Researcher: A histidine flanked by glycines stands out on one strand of this target, an F-box and FNIP repeat-containing protein from an unclassified Moumouvirus, or possibly one domain of it.

The target sequence is MDFQYDDIWFIIINLLKDKDKVNLFTTCKYLRSFHNKIYYTDIHNYHKVKNLSFIKKINKIKYVDDGKEIPNIVNYLVITNFTFSVDIIPKNIKYLEMDLYKYFASKKFLTNKKVKIIITKPNIPSLSTINKYGGYLTPEGHGCGLLPRKFQNPNNY

The starting design, an 88-residue minibinder, is MKEIEEYEARVDGEDVRVRLEIDDDRISIEALTDGALYRLTLRKLKNNRKSKIPYEIVEDVAEEDDPELAVQGIRYIAAEILARVLSR

A model of the two together, with the target as the first chain:
Amino acid sequence: MDFQYDDIWFIIINLLKDKDKVNLFTTCKYLRSFHNKIYYTDIHNYHKVKNLSFIKKINKIKYVDDGKEIPNIVNYLVITNFTFSVDIIPKNIKYLEMDLYKYFASKKFLTNKKVKIIITKPNIPSLSTINKYGGYLTPEGHGCGLLPRKFQNPNNY
Amino acid sequence: MKEIEEYEARVDGEDVRVRLEIDDDRISIEALTDGALYRLTLRKLKNNRKSKIPYEIVEDVAEEDDPELAVQGIRYIAAEILARVLSR
């Protein structure tokens, strides 16, 4: 009974979002006994989870860089400052979140690091207003531009 | 289902053909000119319910005869197209 019952509950719990796991564990003592035996797979903010006894069961502990020392339990770092130097990130970081433009500026420093690069939806820079001929210059001096609408997919608009 | 979008751009007077492929869990962009190819593939992360959907980079490949001239401009065109697509 107990072995078969535990295996079924382990499967059910692992299918739940972490919020639902926590809600389930409040219902009875038997189910609560799983709270430190399973992993929590959603992304959790460091400041919300820092005092939990089972923090080591949290796979993704997120910290937004604020110029302070990054706690060593953090493995998911969010870079919001363009000037953040990616060559000095803590070795415990497994996930590095940045916008696409920061990624392109930083990728040469990232090629030898064991981090997964997470791209957030970027703010679109206003590059199209820089060039008086309907295009723009890259920082390296290349003249670039999309050709007029005959080749653009109308579903983009 | 796979969605394909094609664009044409110009970098330093040279034509660049861009192909965008959108799957349920991936976006791939390929930019090609006579002297360079750039490909970037993003994978959509699971359980994202936010308006800003995060993506993992799973492929970032550049091939060029002159890496400082052609690929830099192509990357910016690819970045602009991706920024527009990710913003819709």
């Amino acid at each position: 009974m107990d072995f078969q019952y535990d295996d079924i509950w382990f499967i059910i719990i692992n299918l739940l979002k972490d919020k639902d796991k926590v809600n389930l564990f409040t219902t009875c003592k038997y189910l609560r006994s799983f709270h430190n035996k399973i992993y929590y797979t959603d992304i959790h903010n460091y400041h919300k989870v820092k005092n939990l006894s089972f923090i080591k069961k949290i796979n993704k502990i997120k910290y937004v860089d604020d110029g302070k020392e990054i706690p060593n339990i953090v493995n998911y770092l969010v870079i919001t400052n363009f000037t953040f130097s990616v060559d000095i990130i803590p070795k415990n970081i497994k996930y590095l979140e940045m916008d696409l433009y920061k990624y392109f500026a930083s990728k040469k420093f990232l090629t030898n690091k064991k981090v997964k690069i997470i791209i957030t939806k970027p703010n679109i820079p206003s590059l199209s207003t820089i060039n008086k001929y309907g295009g723009y210059l890259t920082p390296e001096g290349h003249g670039c531009g999309l050709l007029p609408r005959k080749f653009q997919n109308p579903n983009n608009y | 289902m796979k969605e394909i979008e094609e664009y044409e751009a110009r970098v330093d007077g040279e034509d660049v053909r861009v192909r965008l492929e959108i799957d349920d869990d991936r976006i791939s962009i390929e930019a090609l000119t006579d002297g360079a190819l750039y490909r970037l593939t993003l994978r959509k992360l699971k359980n994202n319910r936010k308006s800003k959907i995060p993506y993992e980079i799973v492929e970032d490949v550049a091939e060029e005869d002159d890496p400082e001239l052609a690929v830099q401009g192509i990357r910016y065109i690819a970045a602009e197209i991706l920024a527009r697509v990710l913003s819709r």

How do they meet?

Modeller: All structures and binding effects here come from computation, with no measurement behind them. That histidine is the target's His142. The binder's first strand pairs with the backbone just beyond it, its fifth strand pairs with the target's Ile117 and Ile119, and its helix lies against Leu100, Phe104 and Tyr136. Unless noted, residues numbered up to 88 are the binder's and higher ones the target's.

Researcher: The first candidate combines Asp12Asn, Tyr55Phe and Gly73Glu. Asp12 hydrogen-bonds to His142 and Gly143, Tyr55 pairs with the Ile119 backbone, and Gly73 grazes His142 and Cys144. What happens?

Modeller: Computed binding goes down sharply, and no reliable pose emerges. Losing the charge beside the histidine or crowding the glycine's space could be responsible.

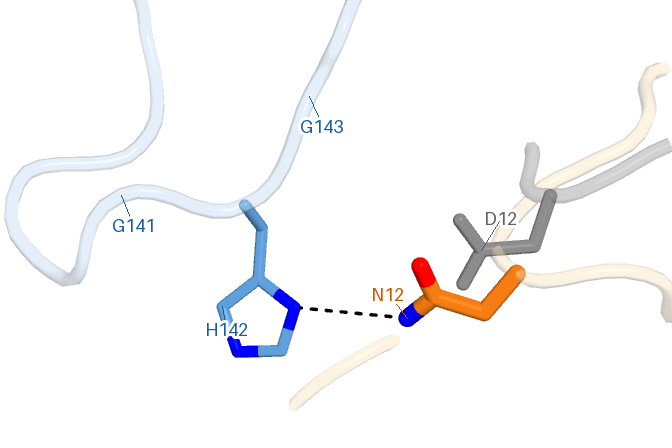
Asp12Asn is shown near Gly141, His142 and Gly143, with the old side chain gray, the new one orange and target residues blue. These views use one predicted model apiece and draw its polar contacts as dashes; the discussion ignores those that don't recur across predictions.

Researcher: What about Tyr7Gln, Val11Glu, Glu56Trp and Ile77Trp? Tyr7 brushes Gln152, Val11 rests on Cys144, Glu56 on Lys116 and Ile118, and Ile77 on Cys144 and Gly145.

Modeller: This is expected to be a much weaker binder, with its placement uncertain. A charge and a bulky ring may both fit poorly around Cys144.

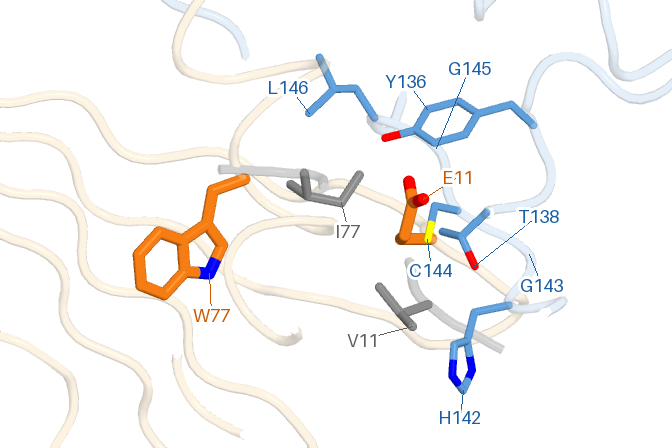
Ile77Trp and Val11Glu are overlaid on the parent pose near Tyr136, Cys144 and Gly145.

Researcher: And Glu80Leu alone? That helix glutamate hydrogen-bonds to Tyr136.

Modeller: Computed binding goes down, with no dependable pose. Leucine cannot replace the side-chain hydrogen bond, which suggests this spot wants a polar group.

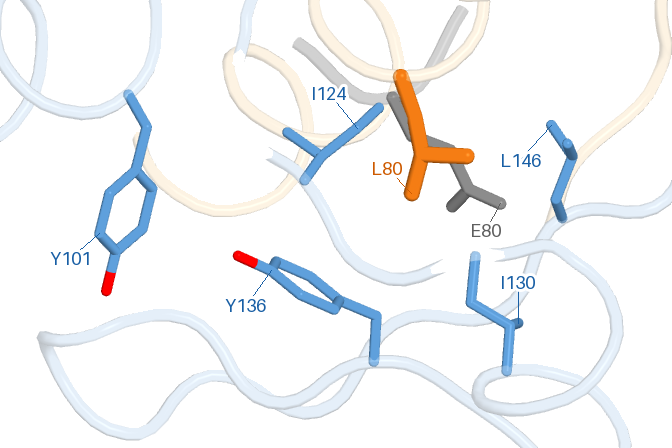
Glu80Leu is shown with Tyr101, Ile124 and Tyr136.

Researcher: Its neighbour Ala79 sits against Leu100 and Phe104. How does Ala79Tyr fare?

Modeller: It is expected to be a weaker binder. The pose is unresolved, but a broad, rigid ring may be hard to accommodate there.

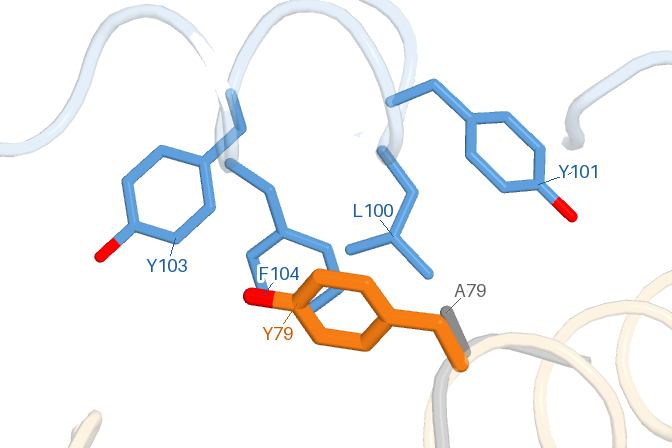
Ala79Tyr is overlaid on the parent pose beside Leu100, Tyr101 and Phe104.

Researcher: Tyr76 lies across Tyr136, Thr138, Pro139 and Glu140, and its backbone bonds to Tyr136. What does Tyr76Thr do?

Modeller: Computed binding goes down. The binder shifts, threonine touches Leu147 instead, and the first strand loses its backbone bonds to Gly145 and Leu147. The large ring probably helps hold the binder in position.

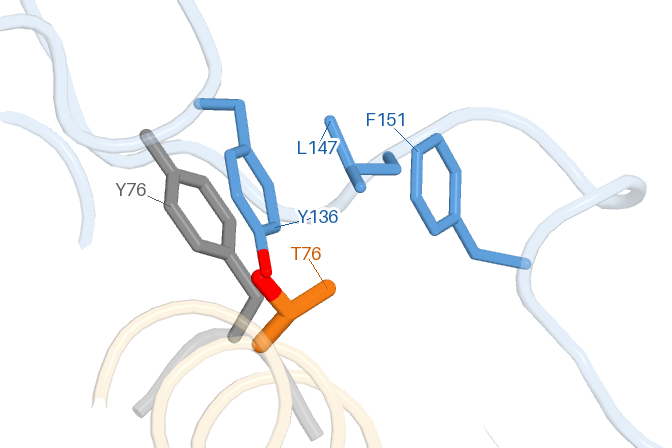
Tyr76Thr is shown near Tyr136, Leu147 and Phe151, with the old binder laid onto the new pose.

Researcher: Val11Ile adds one methylene to the side chain resting on Cys144. What follows?

Modeller: The candidate is expected to be a weaker binder and has no trustworthy pose. Space beside the paired strands may be tight.

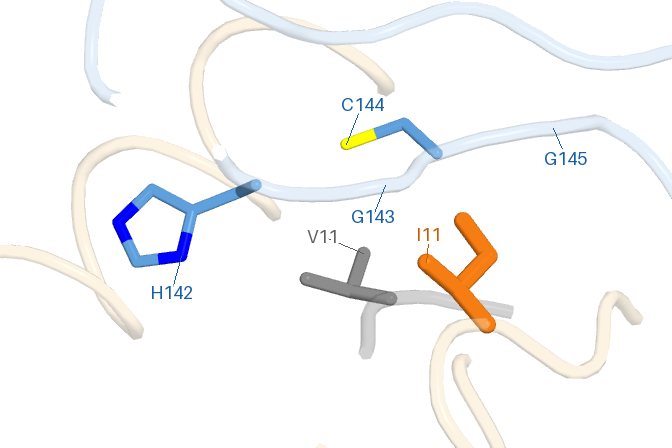
Val11Ile is overlaid on the parent pose near Gly143, Cys144 and Gly145.

Researcher: Take Glu6Tyr, Arg10Lys and Glu56Pro. Glu6 has no lasting contact, Arg10 pairs with Gly145 and touches Leu147, and Glu56 lies on Lys116 and Ile118.

Modeller: Computed binding goes down steeply, and the placement is unclear. Proline lacks a backbone NH and may distort the fifth strand, though the other swaps could contribute.

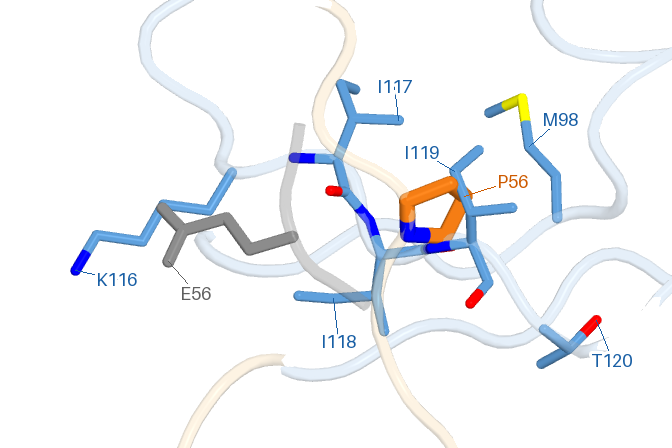
Glu56Pro is overlaid on the parent pose beside Lys116, Ile117 and Ile118.

Researcher: How about Asp12Asn with Tyr38Val, Ser51Gln and Ile57Ala? Asp12 holds His142, Tyr38 skims Phe104 and Lys107, and Ser51 skims Lys121. Ile57 pairs with Ile117 and nestles against it, Tyr103 and Ile119.

Modeller: That is expected to be a far weaker binder, without a settled pose. Alanine would leave a hydrophobic patch underfilled, but its effect cannot be separated from the rest.

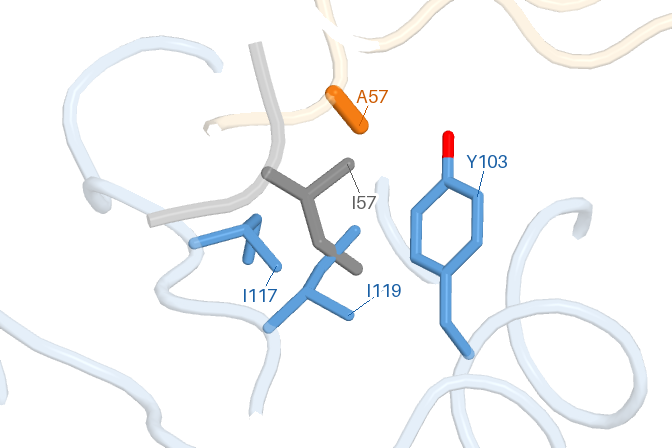
Ile57Ala is shown with Tyr103, Ile117 and Ile119.

Researcher: And Glu56Met, Ile57Phe and Leu86Lys? The first two alter those same strand contacts around Ile117, while Leu86 only just reaches Lys121 and Pro122.

Modeller: Computed binding goes down a long way, and the pose is again uncertain. Phenylalanine may overfill the patch, or the new lysine may repel Lys121.

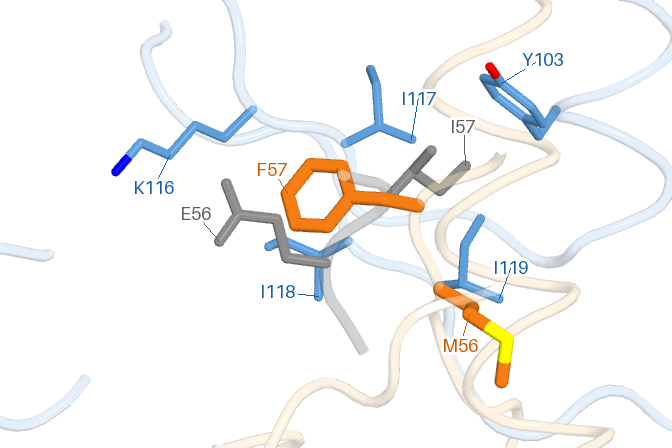
Ile57Phe and Glu56Met are overlaid on the parent pose near Tyr103, Ile117 and Ile118.

Researcher: Consider Arg10Tyr, Arg49Met, Asp60Glu and Ile81Val. Arg10 meets Gly145 and Leu147, Arg49 has no steady partner, Asp60 hydrogen-bonds to Tyr103 and forms a salt bridge with Lys107, and Ile81 touches Leu146.

Modeller: The result is expected to be a much weaker binder, with no clear placement. Glutamate keeps the charge but may overshoot Asp60's partners, which is only one possible cause.

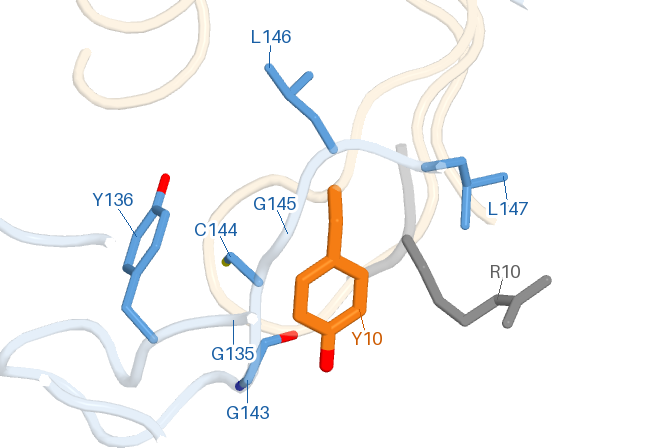
Arg10Tyr is overlaid on the parent pose near Gly145, Leu146 and Leu147.

Researcher: What of Glu8Met, Asp12Tyr and Ala79Glu? Glu8 pairs with Leu147, Asp12 bonds to His142 and Gly143, and Ala79 meets Leu100 and Phe104.

Modeller: Computed binding goes down, with no convincing pose. Tyrosine may disrupt the hydrogen bonding at position 12, and an acid at 79 could be repelled by nearby Glu140.

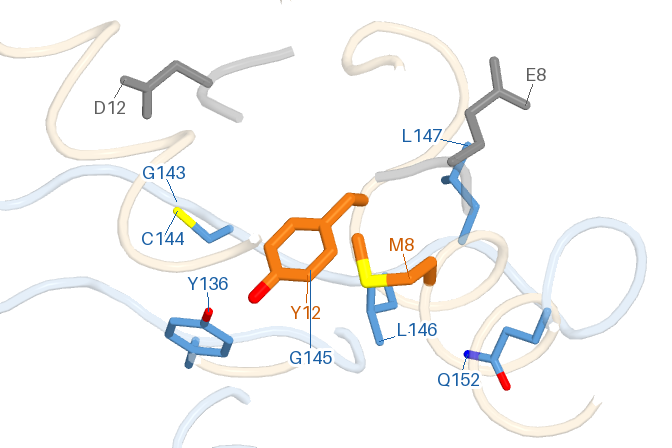
Asp12Tyr and Glu8Met are overlaid on the parent pose near Gly143, Leu146 and Leu147.

Researcher: And Ala79Arg alone, at that same contact with Leu100 and Phe104?

Modeller: It is expected to be a stronger binder and becomes the parent sequence. Arginine lies along Leu100, Tyr101 and Phe104 and forms a salt bridge with Glu140. Its flexible stem and positive tip probably suit a hydrophobic surface bordered by an acid. The pose shifts, giving up the Glu8 pairing with Leu147, while Tyr38 bonds to Lys107 and Leu40 meets Phe104.

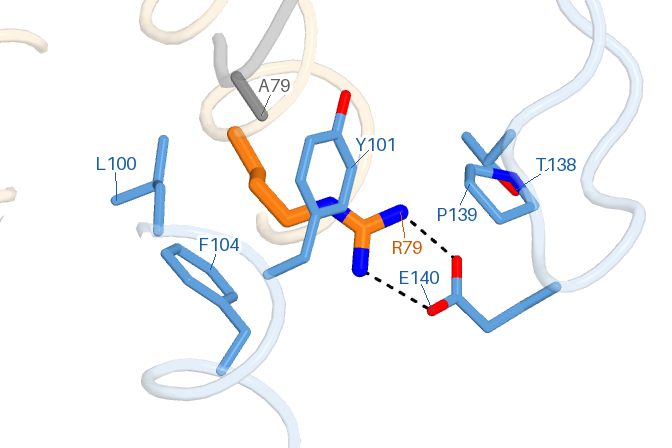
Ala79Arg is shown with Leu100, Tyr101, Phe104 and Glu140.

Researcher: On that parent, what do Tyr7Phe, Lys46Pro and Ile53Pro do? Tyr7 now touches Pro148, Lys150 and Phe151, and the other two are loop residues without steady target contacts.

Modeller: Computed binding goes up, and all three are carried forward. Phe7 keeps Pro148 and Phe151, and Ala83 gains contact with Pro122. The prolines have no steady partner but might stiffen their loop. The contacts alone don't explain the gain.

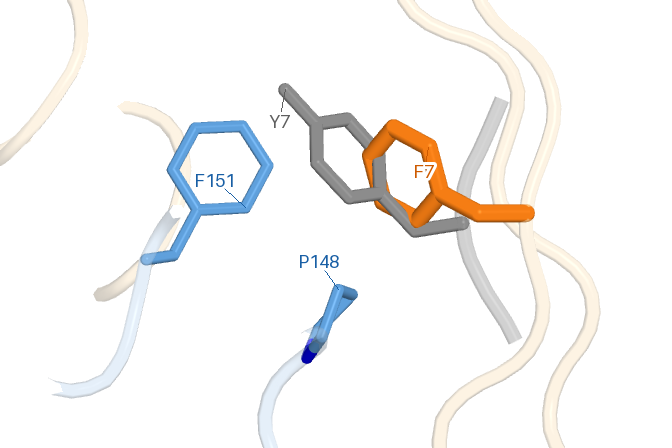
Tyr7Phe is shown beside Pro148 and Phe151, with the old binder laid onto the new pose.

Researcher: Take Phe7Val, Arg10Asn, Arg79Leu and Glu80Asp. Phe7 covers Pro148 and Phe151, Arg10 now pairs with Leu146, Arg79 spans the Leu100 patch to Glu140, and Glu80 bonds to Tyr101 and touches Leu147.

Modeller: This candidate is expected to be a far weaker binder. The pose moves, and positions 7 and 10 lose their contacts. Leu79 keeps the hydrophobic packing without the salt bridge, while Asp80 ends up at the Thr138 backbone. Several anchors go together, which probably explains the large drop.

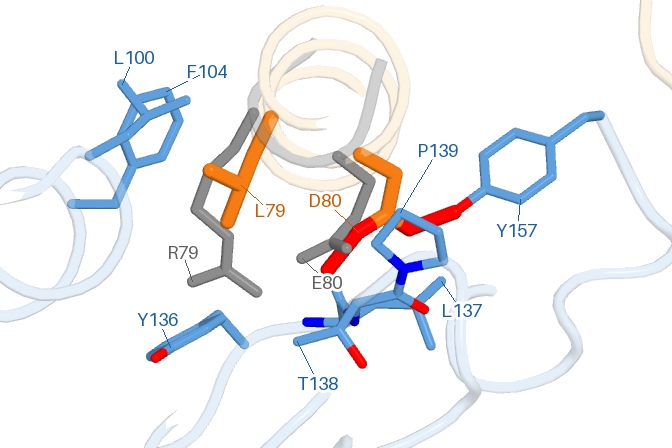
Arg79Leu and Glu80Asp are shown near Leu100, Phe104 and Thr138, with the old binder laid onto the new pose.

Researcher: How about Pro54Lys, Ile81Val, Arg84Val and Arg88Gln? Pro54 grazes Ile118 and Ile119, and Ile81 touches Phe151. Arg84 reaches Ile124, Tyr136, Leu147, Phe151 and Tyr157, while Arg88 touches Tyr157 near the like-charged Lys150.

Modeller: Computed binding goes up, making this the parent sequence. Lys54 lies on Ile118 and forms a salt bridge with Glu97, although the target's Lys62 is close. Both valines meet Phe151, Gln88 bonds to the Lys150 backbone, and the backbones of Tyr76 and Ile77 bond to Tyr136. Better charge matching and a closer-seated helix are plausible reasons, but no single swap can take the credit.

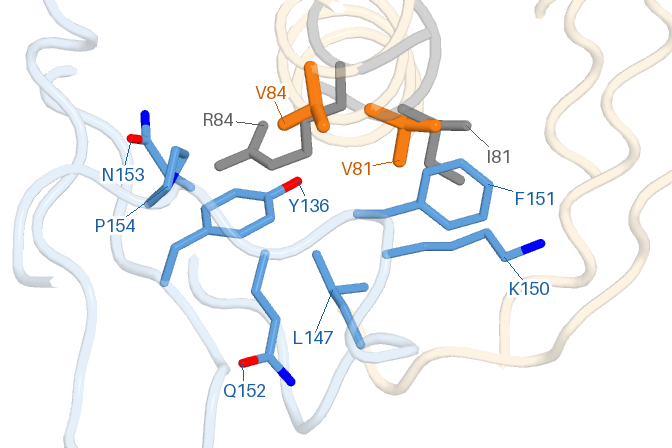
Arg84Val and Ile81Val are shown with Tyr136, Leu147 and Phe151.

Researcher: What about Asp12Gln, Leu20Ile, Leu42Phe and Gln72Tyr? Asp12 still holds His142 and Gly143, Leu20 touches Phe151, Leu42 touches Ile119, and Gln72 brushes His142.

Modeller: It is expected to be a weaker binder than the parent. Gln12 loses the target, Ile20 keeps Phe151, and the new rings make only glancing contacts. The helix's backbone bonds to Tyr136 also disappear. Losing the aspartate may matter, as every candidate without it fares worse, though always alongside other swaps.

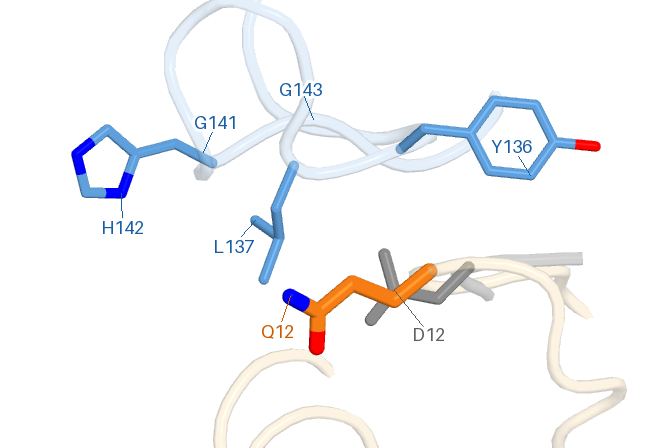
Asp12Gln is shown with Gly141, His142 and Gly143.

Researcher: Leu40 rests on Phe104. What is the effect of Leu40Thr?

Modeller: Computed binding goes down. The shorter, more polar threonine makes no steady contact, and the helix loses its backbone bonds to Tyr136. Leucine probably braces the wider interface.

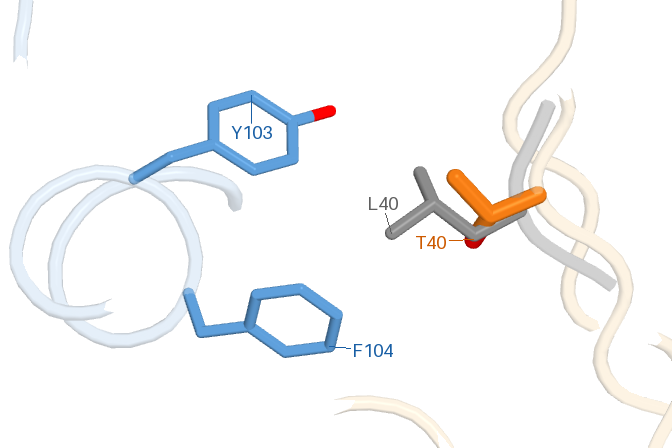
Leu40Thr is shown beside Tyr103 and Phe104.

Researcher: And Glu80Pro? Glu80 now hydrogen-bonds to Tyr101, Ser126 and Ser128, and lies against Tyr136.

Modeller: A weaker binder is expected. Proline touches only Leu147, the helix's backbone bonds to Tyr136 vanish, and Arg79 leaves Leu100. As with leucine, the acid group is gone, and proline may also bend the helix.

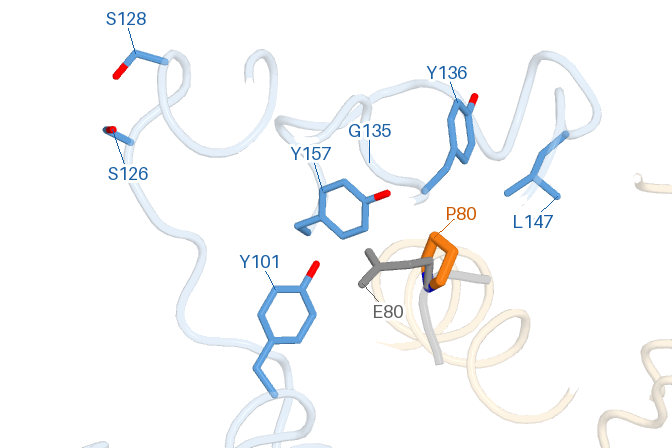
Glu80Pro is shown with Tyr101, Ser126, Ser128 and Tyr136.

Researcher: Which design comes out best overall?

Modeller: The one carrying Tyr7Phe, Lys46Pro, Ile53Pro, Pro54Lys, Ala79Arg, Ile81Val, Arg84Val and Arg88Gln. It is expected to be a much stronger binder than the starting design, and its interface is predicted with confidence.

Its sequence is MKEIEEFEARVDGEDVRVRLEIDDDRISIEALTDGALYRLTLRKLPNNRKSKPKYEIVEDVAEEDDPELAVQGIRYIAREVLAVVLSQ

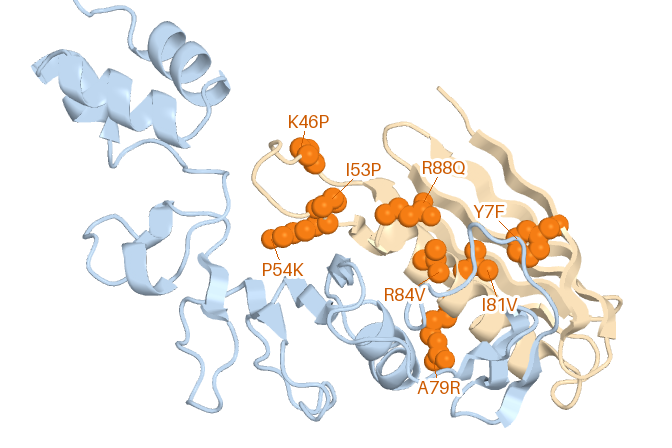
The final complex is shown with the target pale blue, the binder pale orange and side chains that differ from the start as orange spheres.

Researcher: So what does this target want from a binder?

Modeller: The predictions favor backbone pairing on both flanks, at the target's Gly143 and Gly145 and at its Ile117 and Ile119, with a helix between. Single swaps support compact Val11 on Cys144, hydrophobic Leu40 on Phe104, a large ring at 76, long, positive Arg79 reaching Glu140, and acidic Glu80 among the target's hydroxyls.

Less directly, they favor Asp12 at His142, Ile57 in its hydrophobic patch, Asp60 at Lys107, Lys54 at Glu97, and Phe7, Val81 and Val84 around Phe151. They argue against extra bulk at 11, tyrosine at 79, shrinking 40 or 76, and leucine or proline at 80. Proline in a pairing strand also looks risky, though that evidence comes from combined swaps.